# Side-chain swaps in a nanobody designed against NifZ

The target was the nitrogen fixation protein NifZ from Vibrio, or possibly one domain of it, and the binder was a 116-residue nanobody. All structures were predicted, and each swap's effect was judged from a computed interface score, not measured.

Target sequence: MYKETRFDVGDQARVVRTVRNDGSFEHGSKKGDCLVEAGAVGFVRSFGYYLQNKVVYRVYFPDVDREIGVKSEELISAELNWHPNPYHLKQEVVLASGLAHHGQLIAKKGDVVTIIRIHRDMDSGELSYQVQFSGRWVWLPLKAIAQGAELDTDVELDTDVKLMAQVG

Starting nanobody: EVQLVESGGGLVQAGGSLRLSCAASGSTSSVIGMGWYRQAPGKQRVVVASINVKGRIYYSNSVKGRFTISRDNAKNTVYLQMNSLKPEDTAVYYCWLYDASNNHYWGQGTQVTVSS

Modelled complex:
């Protein structure tokens, strides 16, 4: 059974990660070259399937005058606000605010935490980061870890804070 | 083959308004998308606004709420109403068109200069 398509011909879609030539794009590009930058907007031309039932879109990007096959999970609607991802996995970052759980402060502004997962909500385009600190794993919004930003209140975590189980 | 001609650019004070027009001439397959891009000196060309075959509209974050794209299908013309202009909007504005036969076209550009 084929997966439902998310875009129609003519829809405007944004690529969420920079696409580089892996050696298969022969014209006007060399292996490793940037074919299109993250955040670029293109027009959906067509779609096909790969691995039997996963959707690939062919998307034309006017900025670079290229038509590129892009997997469905690498696209969001261009109607959504664009939130660039400034961080990477395993990066150590500094908290912009204290973190509270049920009103209890569990981390302070200025504490160093490590990013272990990055999630982009495909319906809102918003980023969330799972960070590890002091034996805990918690999901944070981008604003809680944006260095240089100053918040005047602590960030209250979601009601279902997941504590990191013992590694094993 | 299609030619795109932009008009309506010029010099305007900050806070002012301009209306750009882009007329398509020649014969084309069905239009998939049309839009406006801009290029400031020394910078890459970036999208401002676009409209697709279904009438869906995209605006870049920097212009949302200030600019309005519209299309007159009878005249093969797309418009960009630019309000509350800022010095940062200074650029050459290019009209763009993509059709069902996978052809794409750029206009020659019209200068918009916003003074403080």
């Amino acid at each position: 059974m084929y997966k439902e398509t998310r875009f129609d011909v003519g829809d405007q879609a944004r690529v969420v990660r920079t696409v580089r030539n892996d050696g298969s794009f022969e014209h006007g590009s060399k292996k490793g070259d940037c074919l299109v930058e993250a955040g670029a907007v293109g027009f959906v031309r067509s779609f096909g399937y790969y691995l039997q039932n996963k959707v690939v879109y062919r998307v034309y990007f006017p900025d670079v005058d290229r038509e590129i096959g892009v997997k469905s999970e690498e696209l969001i609607s261009a109607e959504l606000n664009w939130h660039p991802n400034p961080y990477h996995l395993k990066q150590e970052v500094v908290l912009a605010s204290g973190l509270a759980h049920h009103g209890q402060l569990i981390a302070k502004k200025g504490d160093v935490v490590t990013i272990i997962r990055i999630h982009r909500d495909m319906d809102s385009g918003e980023l969330s980061y799972q960070v590890q600190f002091s034996g805990r794993w918690v999901w944070l919004p981008l604003k809680a870890i944006a260095q240089g930003a100053e918040l005047d209140t602590d960030v209250e975590l979601d009601t279902d804070v997941k504590l990191m189980a013992q590694v094993g | 083959e299609v030619q795109l001609v932009e008009s309506g650019g010029g010099l305007v004070q900050a806070g002012g308004s301009l209306r750009l027009s882009c007329a398509a001439s020649g014969s084309t397959s069905s239009v998939i998308g049309m839009g406006w891009y801009r290029q400031a000196p020394g910078k890459q060309r970036v999208v401002v606004a676009s409209i697709n075959v279904k009438g869906r509209i995209y605006y870049s974050n920097s212009v949302k709420g200030r600019f309005t794209i519209s299309r007159d299908n009878a005249k093969n013309t797309v418009y960009l109403q630019m309000n509350s202009l800022k010095p940062e909007d200074t650029a050459v504005y290019y009209c763009w068109l993509y059709d069902a036969s996978n052809n794409h076209y750029w206009g020659q550009g019209t200068q918009v200069t916003v003074s403080s």

Numbering runs sequentially along each chain, not by an antibody scheme. The starting design sat across strands and neighbouring loops of NifZ. Its CDR2 formed hydrogen bonds to target Gly10, Gln12 and Arg14, and salt bridges to Asp8 and Glu79. CDR3 covered target Phe43, Arg45, Tyr60, Pro62 and Asp65, while CDR1 touched Val9 and the framework met Pro62 and Asp63.

Each variant was compared with its parent, the best design up to that point. Residues belong to the nanobody unless marked as the target's.

## 1. Y58A and H104V

In CDR2, Tyr58 hydrogen-bonded to target Arg14 and lay against Val41 and Ala78. In CDR3, His104 hydrogen-bonded to target Tyr60 and Asp65. The variant was superior by the score and became the parent.

Ala58 retained target Ala78, Val104 rested on target Tyr60, and framework Asn61 gained a backbone hydrogen bond and packing with target Trp82. The smaller side chains may have let the framework settle closer.

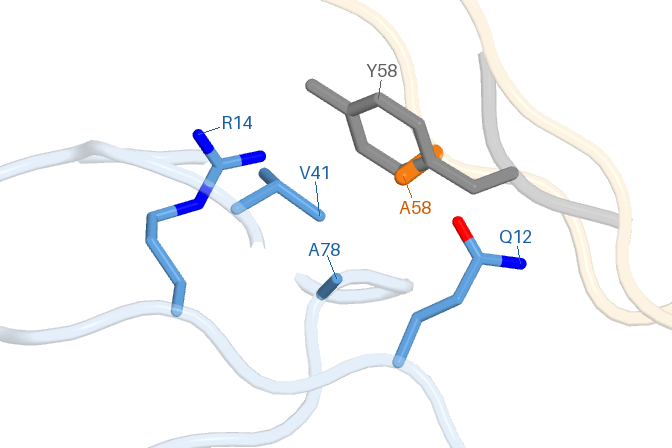
Y58A beside target Gln12, Arg14, Val41 and Ala78, with the old side chain gray, the new one orange and target residues blue. In every panel, a dashed line is a polar contact in that particular model; only those that persist from model to model count as bonds in the text.

## 2. G33A, I51L and Y98R

Gly33 (CDR1) grazed target Phe43, and Ile51 (CDR2) grazed target Gln12. Tyr98 (CDR3) contacted target Phe43, Arg45 and Tyr60. Predicted affinity fell sharply, and the nanobody could not be placed reliably. Trading an aromatic ring for a positive charge beside target Arg45 was one plausible cause.

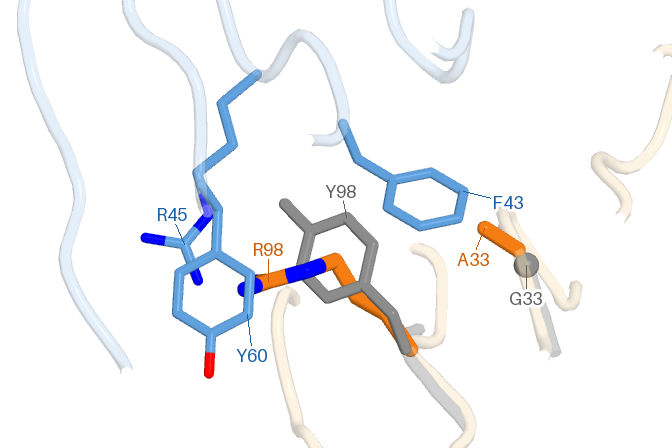
Y98R and G33A laid onto the parent's pose, with target Phe43, Arg45 and Tyr60.

## 3. G33N, N52D and I57F

Gly33 lay by target Phe43, Asn52 hydrogen-bonded to the backbone of target Gly10, and Ile57 brushed target Gln12 and Glu79. The variant scored far below the parent, with no dependable binding mode. Aspartate lacks asparagine's hydrogen-bond donor, although the added bulk at 33 or 57 could also have mattered.

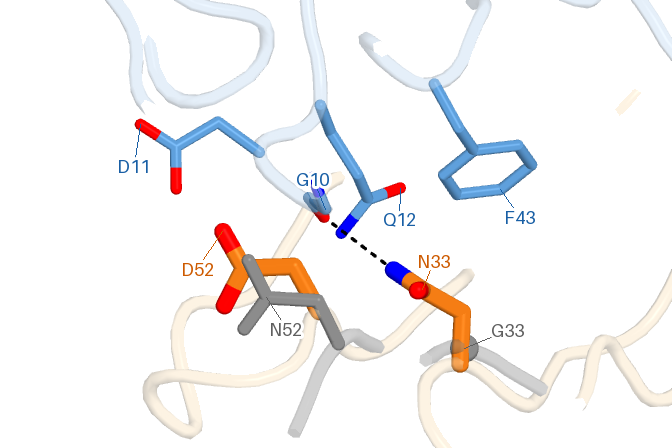
N52D and G33N near target Gly10, Asp11, Gln12 and Phe43.

## 4. R56N and D99E

Arg56 in CDR2 formed a salt bridge with target Glu79 and a backbone hydrogen bond to target Gln12. Asp99 in CDR3 had no lasting contact. The swaps were predicted to boost binding, and both were kept.

Asn56 preserved the backbone bond and hydrogen-bonded to target Glu79, while Glu99 stayed unengaged. Asn52 gained target Phe43 and Ala58 gained target Val41, though Trp106 lost target Pro62. The salt bridge was apparently dispensable.

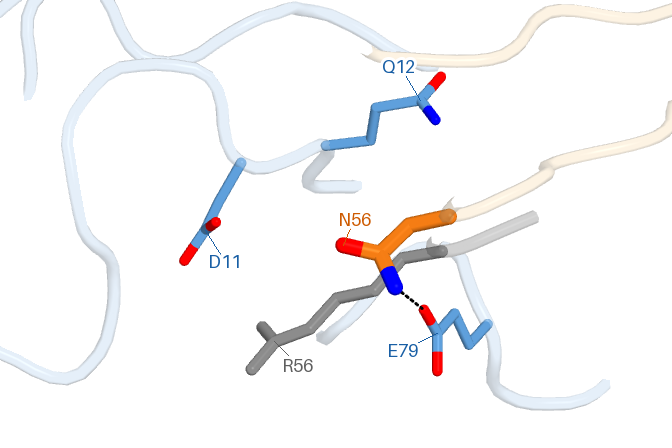
R56N with target Asp11, Gln12 and Glu79.

## 5. I51T, I57L and A58V

Ile51 and Ile57 touched the target only lightly, including at Gln12, and Ala58 rested on target Val41. The variant scored level with the parent, which was retained. Val58 reached target Gln12, Val41 and Ala78, Thr51 remained marginal, and Leu57 lost contact. The extra packing brought no net benefit.

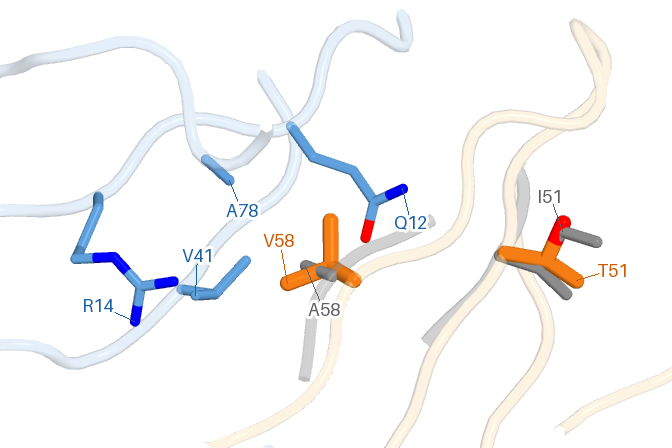
A58V and I51T with target Gln12, Arg14, Val41 and Ala78.

## 6. N56S

Asn56 hydrogen-bonded to target Gln12 and Glu79 and leaned against the latter. Predicted affinity rose with this single swap, which was carried forward. Ser56 kept the hydrogen bonds without the packing. A short hydroxyl side chain may satisfy the carboxylate with less loss of flexibility.

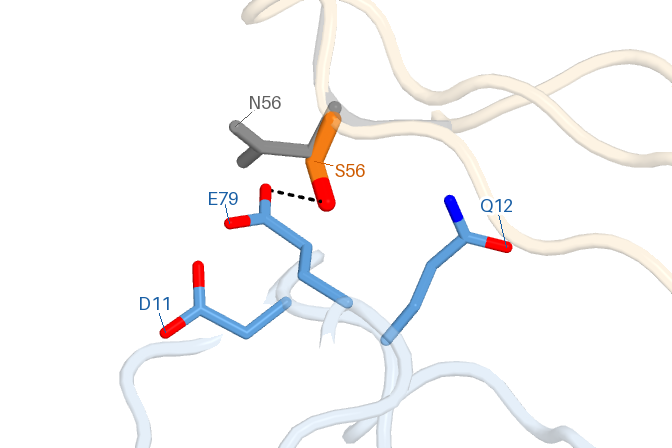
N56S with target Asp11, Gln12 and Glu79.

## 7. G33A and A58L

Gly33 skimmed target Phe43, and Ala58 sat against target Val41 and Ala78. The pair was markedly inferior by the score.

Ala33 pressed on target Phe43 and Leu58 added target Gln12, but the pose shifted. Ile32 moved from target Phe43 to Val9, and the hydrogen bonds from Tyr59 to target Arg14 and from Asn61 to target Trp82 disappeared. The added bulk probably displaced the nanobody.

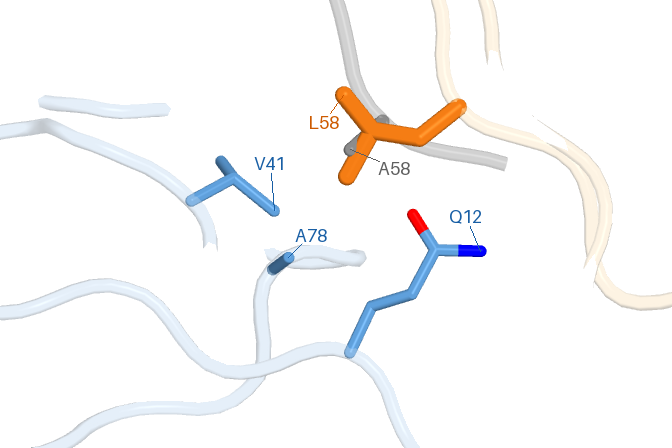
A58L among target Gln12, Val41 and Ala78.

## 8. S50A and N102Q

Ser50 in CDR2 hydrogen-bonded to target Gln12, and Asn102 in CDR3 lay against target Arg45. These swaps were predicted to diminish binding greatly, leaving the placement uncertain. Loss of the serine hydroxyl was the likelier cause, since glutamine preserved the amide at 102.

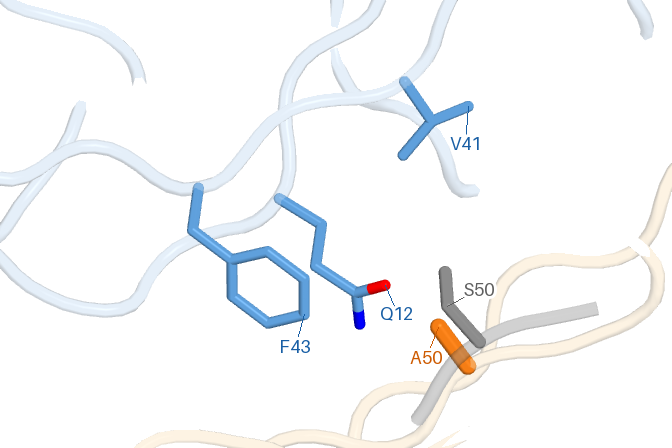
S50A with target Gln12, Val41 and Phe43.

## 9. S50H

Here Ser50, the partner of target Gln12, was changed alone. The variant scored well below the parent. His50 kept the hydrogen bond and reached target Val41, Phe43 and Pro62. However, framework Val47 lost its packing on target Pro62 and its backbone bond to Asp63, suggesting that the ring was too large.

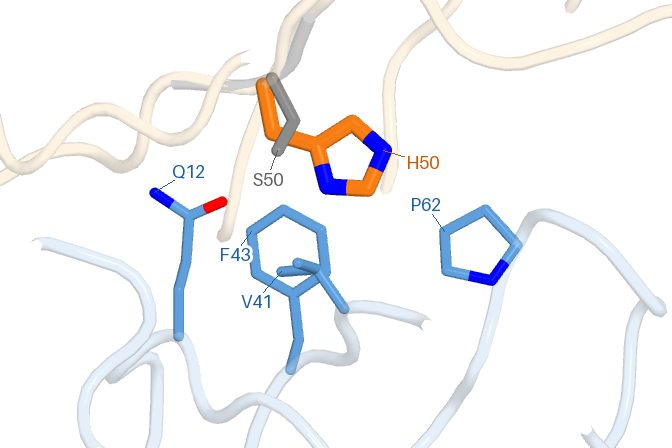
S50H with target Gln12, Val41, Phe43 and Pro62.

## 10. I51R and K54I

Ile51 lightly touched target Gln12 and Phe43, while Lys54 in CDR2 formed a salt bridge with target Asp11. Predicted affinity fell steeply. Ile54 found no partner, Arg51 remained marginal, and Val47 lost target Pro62 and Asp63. The missing charge pair may have contributed, as may an arginine at a normally inward-facing position.

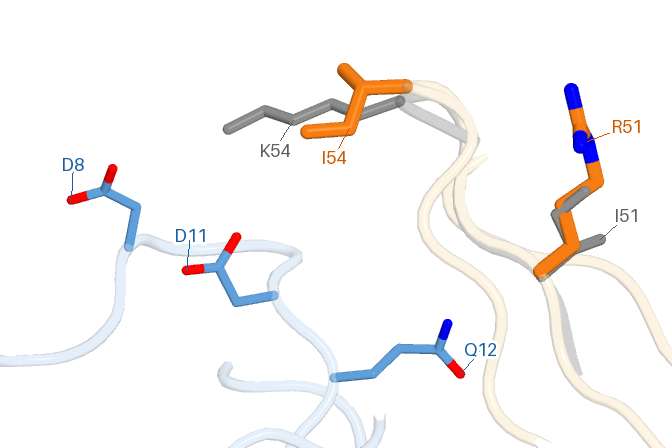
K54I and I51R near target Asp8, Asp11 and Gln12.

## 11. N52L

Asn52 hydrogen-bonded to the backbone of target Gly10 and contacted target Phe43. The variant was far inferior by the score and yielded no trustworthy pose. Leucine is similar in size but, like the aspartate tried earlier, cannot donate a side-chain hydrogen bond, so the amide probably anchored CDR2.

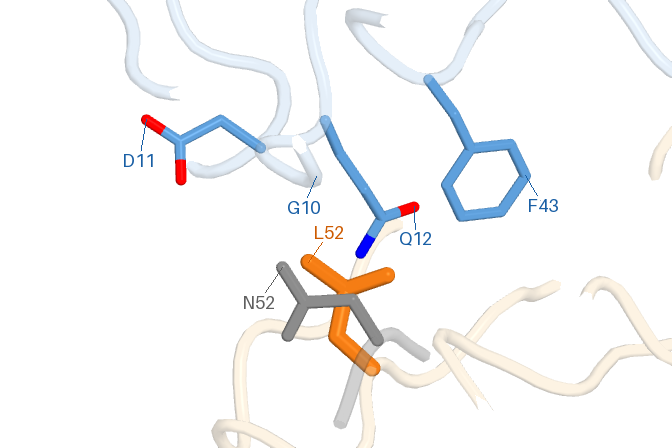
N52L with target Gly10, Asp11, Gln12 and Phe43.

## 12. G33Y and I57L

Gly33 bordered target Phe43, and Ile57 brushed target Gln12, Ala78 and Glu79. The pair scored far below the parent, and no clear arrangement emerged. Because Leu57 had been tolerated in variant 5, crowding by Tyr33 was the more likely explanation.

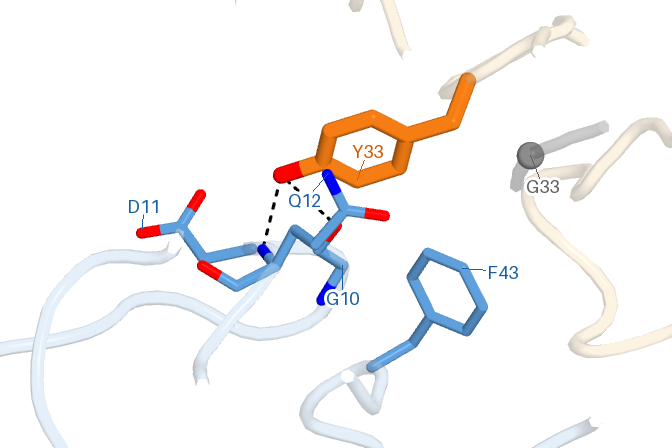
G33Y near target Gly10, Asp11, Gln12 and Phe43.

## 13. I32Y, G33R and A58P

Ile32 rested on target Phe43, with Gly33 alongside, and Ala58 met target Val41 and Ala78. The swaps were predicted to diminish binding severely, and the docking was unreliable. Large side chains may have crowded CDR1, or proline may have distorted the CDR2 strand.

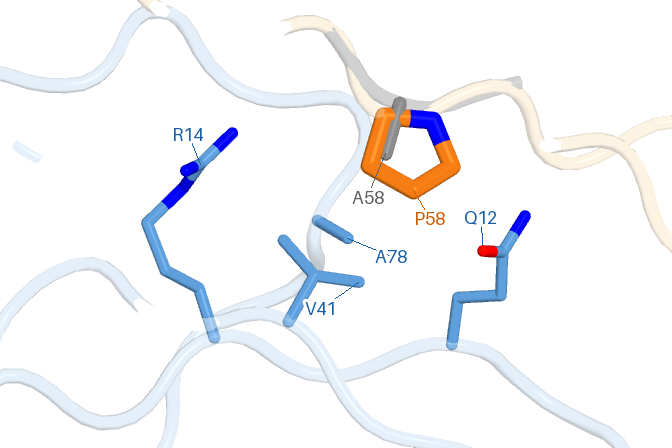
A58P laid onto the parent's pose, with target Gln12, Arg14, Val41 and Ala78.

## 14. I32V and A58L

Ile32 contacted target Phe43, and Ala58 contacted target Val41 and Ala78. Predicted affinity fell a long way.

Val32 touched target Gly10 instead, and Leu58 again added target Gln12. Ser56 lost its backbone bond to that residue, and Val47 lost packing on target Pro62 and Asp63. As in variant 7, leucine may have wedged the surfaces apart, though it was never tested alone.

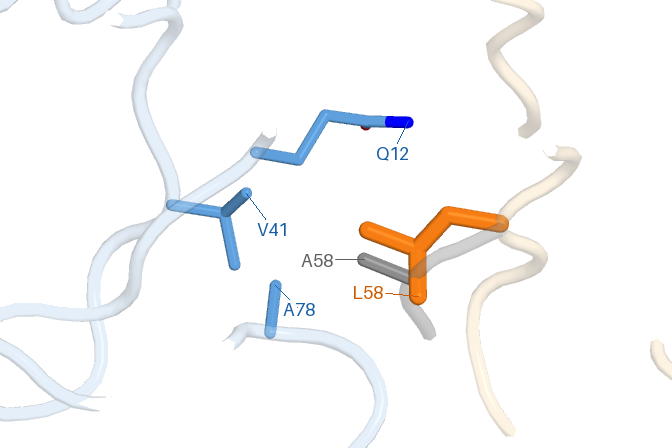
A58L beside target Gln12, Val41 and Ala78.

## 15. A58D, Y98R and V104P

Ala58 lay on target Val41 and Ala78, Tyr98 on target Phe43 and Tyr60, and Val104 on target Tyr60. The variant proved much inferior by the score, with its position unresolved. Charges on nonpolar patches and a proline constraining CDR3 could each have been responsible.

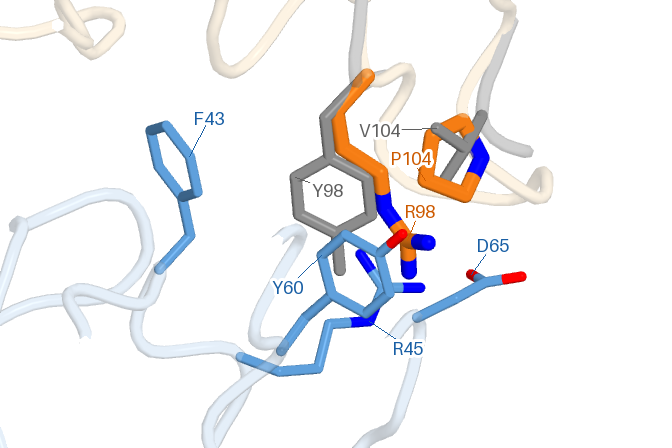
Y98R and V104P laid onto the parent's pose, with target Phe43, Arg45, Tyr60 and Asp65.

## 16. I57T, W96F and N102Q

Ile57 grazed target Gln12, Ala78 and Glu79. Trp96 in CDR3 lay against target Phe43 and Pro62, and Asn102 against target Arg45. The variant scored above the parent, and all three swaps were kept.

Thr57 stayed peripheral, Phe96 held the same contacts with a smaller ring, and Gln102 added a hydrogen bond to target Arg45. The longer amide or a snugger ring may have helped, but their effects were not separated.

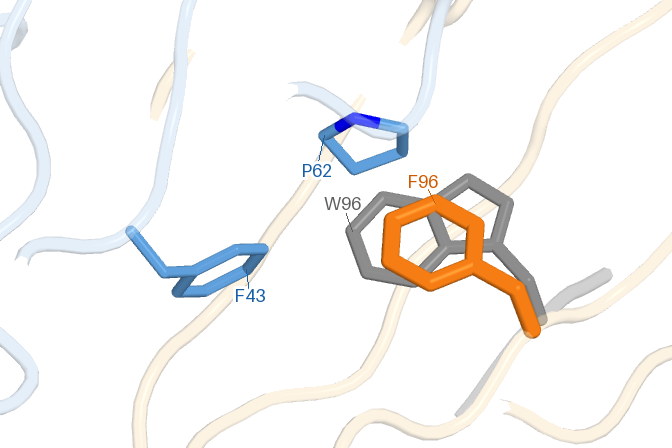
W96F against target Phe43 and Pro62.

## The best design and what NifZ favors

Variant 16 was the best overall. It scored far above the start, with a confidently predicted interface, and carried R56S, I57T, Y58A, W96F, D99E, N102Q and H104V.

Final nanobody: EVQLVESGGGLVQAGGSLRLSCAASGSTSSVIGMGWYRQAPGKQRVVVASINVKGSTAYSNSVKGRFTISRDNAKNTVYLQMNSLKPEDTAVYYCFLYEASQNVYWGQGTQVTVSS

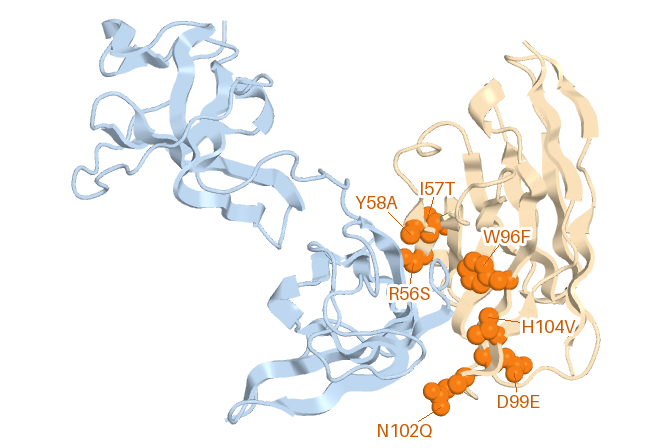
The final complex, with the target pale blue, the nanobody pale orange and side chains differing from the start as orange spheres.

The predictions favored compact polar residues in CDR2: Ser50 for target Gln12, Asn52 for the target Gly10 backbone and Ser56 for target Glu79. Lys54 supplied a positive charge for target Asp11, and alanine or valine at 58 suited target Val41.

On the target patch of Phe43, Tyr60 and Pro62, they favored aromatics at 96 and 98, flanked by Ile32 and Val104, with an amide at 102 facing target Arg45. Framework contacts from Val47 to target Pro62 and Asp63, and from Asn61 to target Trp82, completed the interface.

The predictions argued against bulk at 50 and against losing the amide at 52. Replacements of Gly33, arginine at 98, and leucine, proline or aspartate at 58 also fared poorly, though always alongside other swaps. Overall, they favored side chains small enough to preserve the backbone and framework contacts over larger ones that touched more of the target.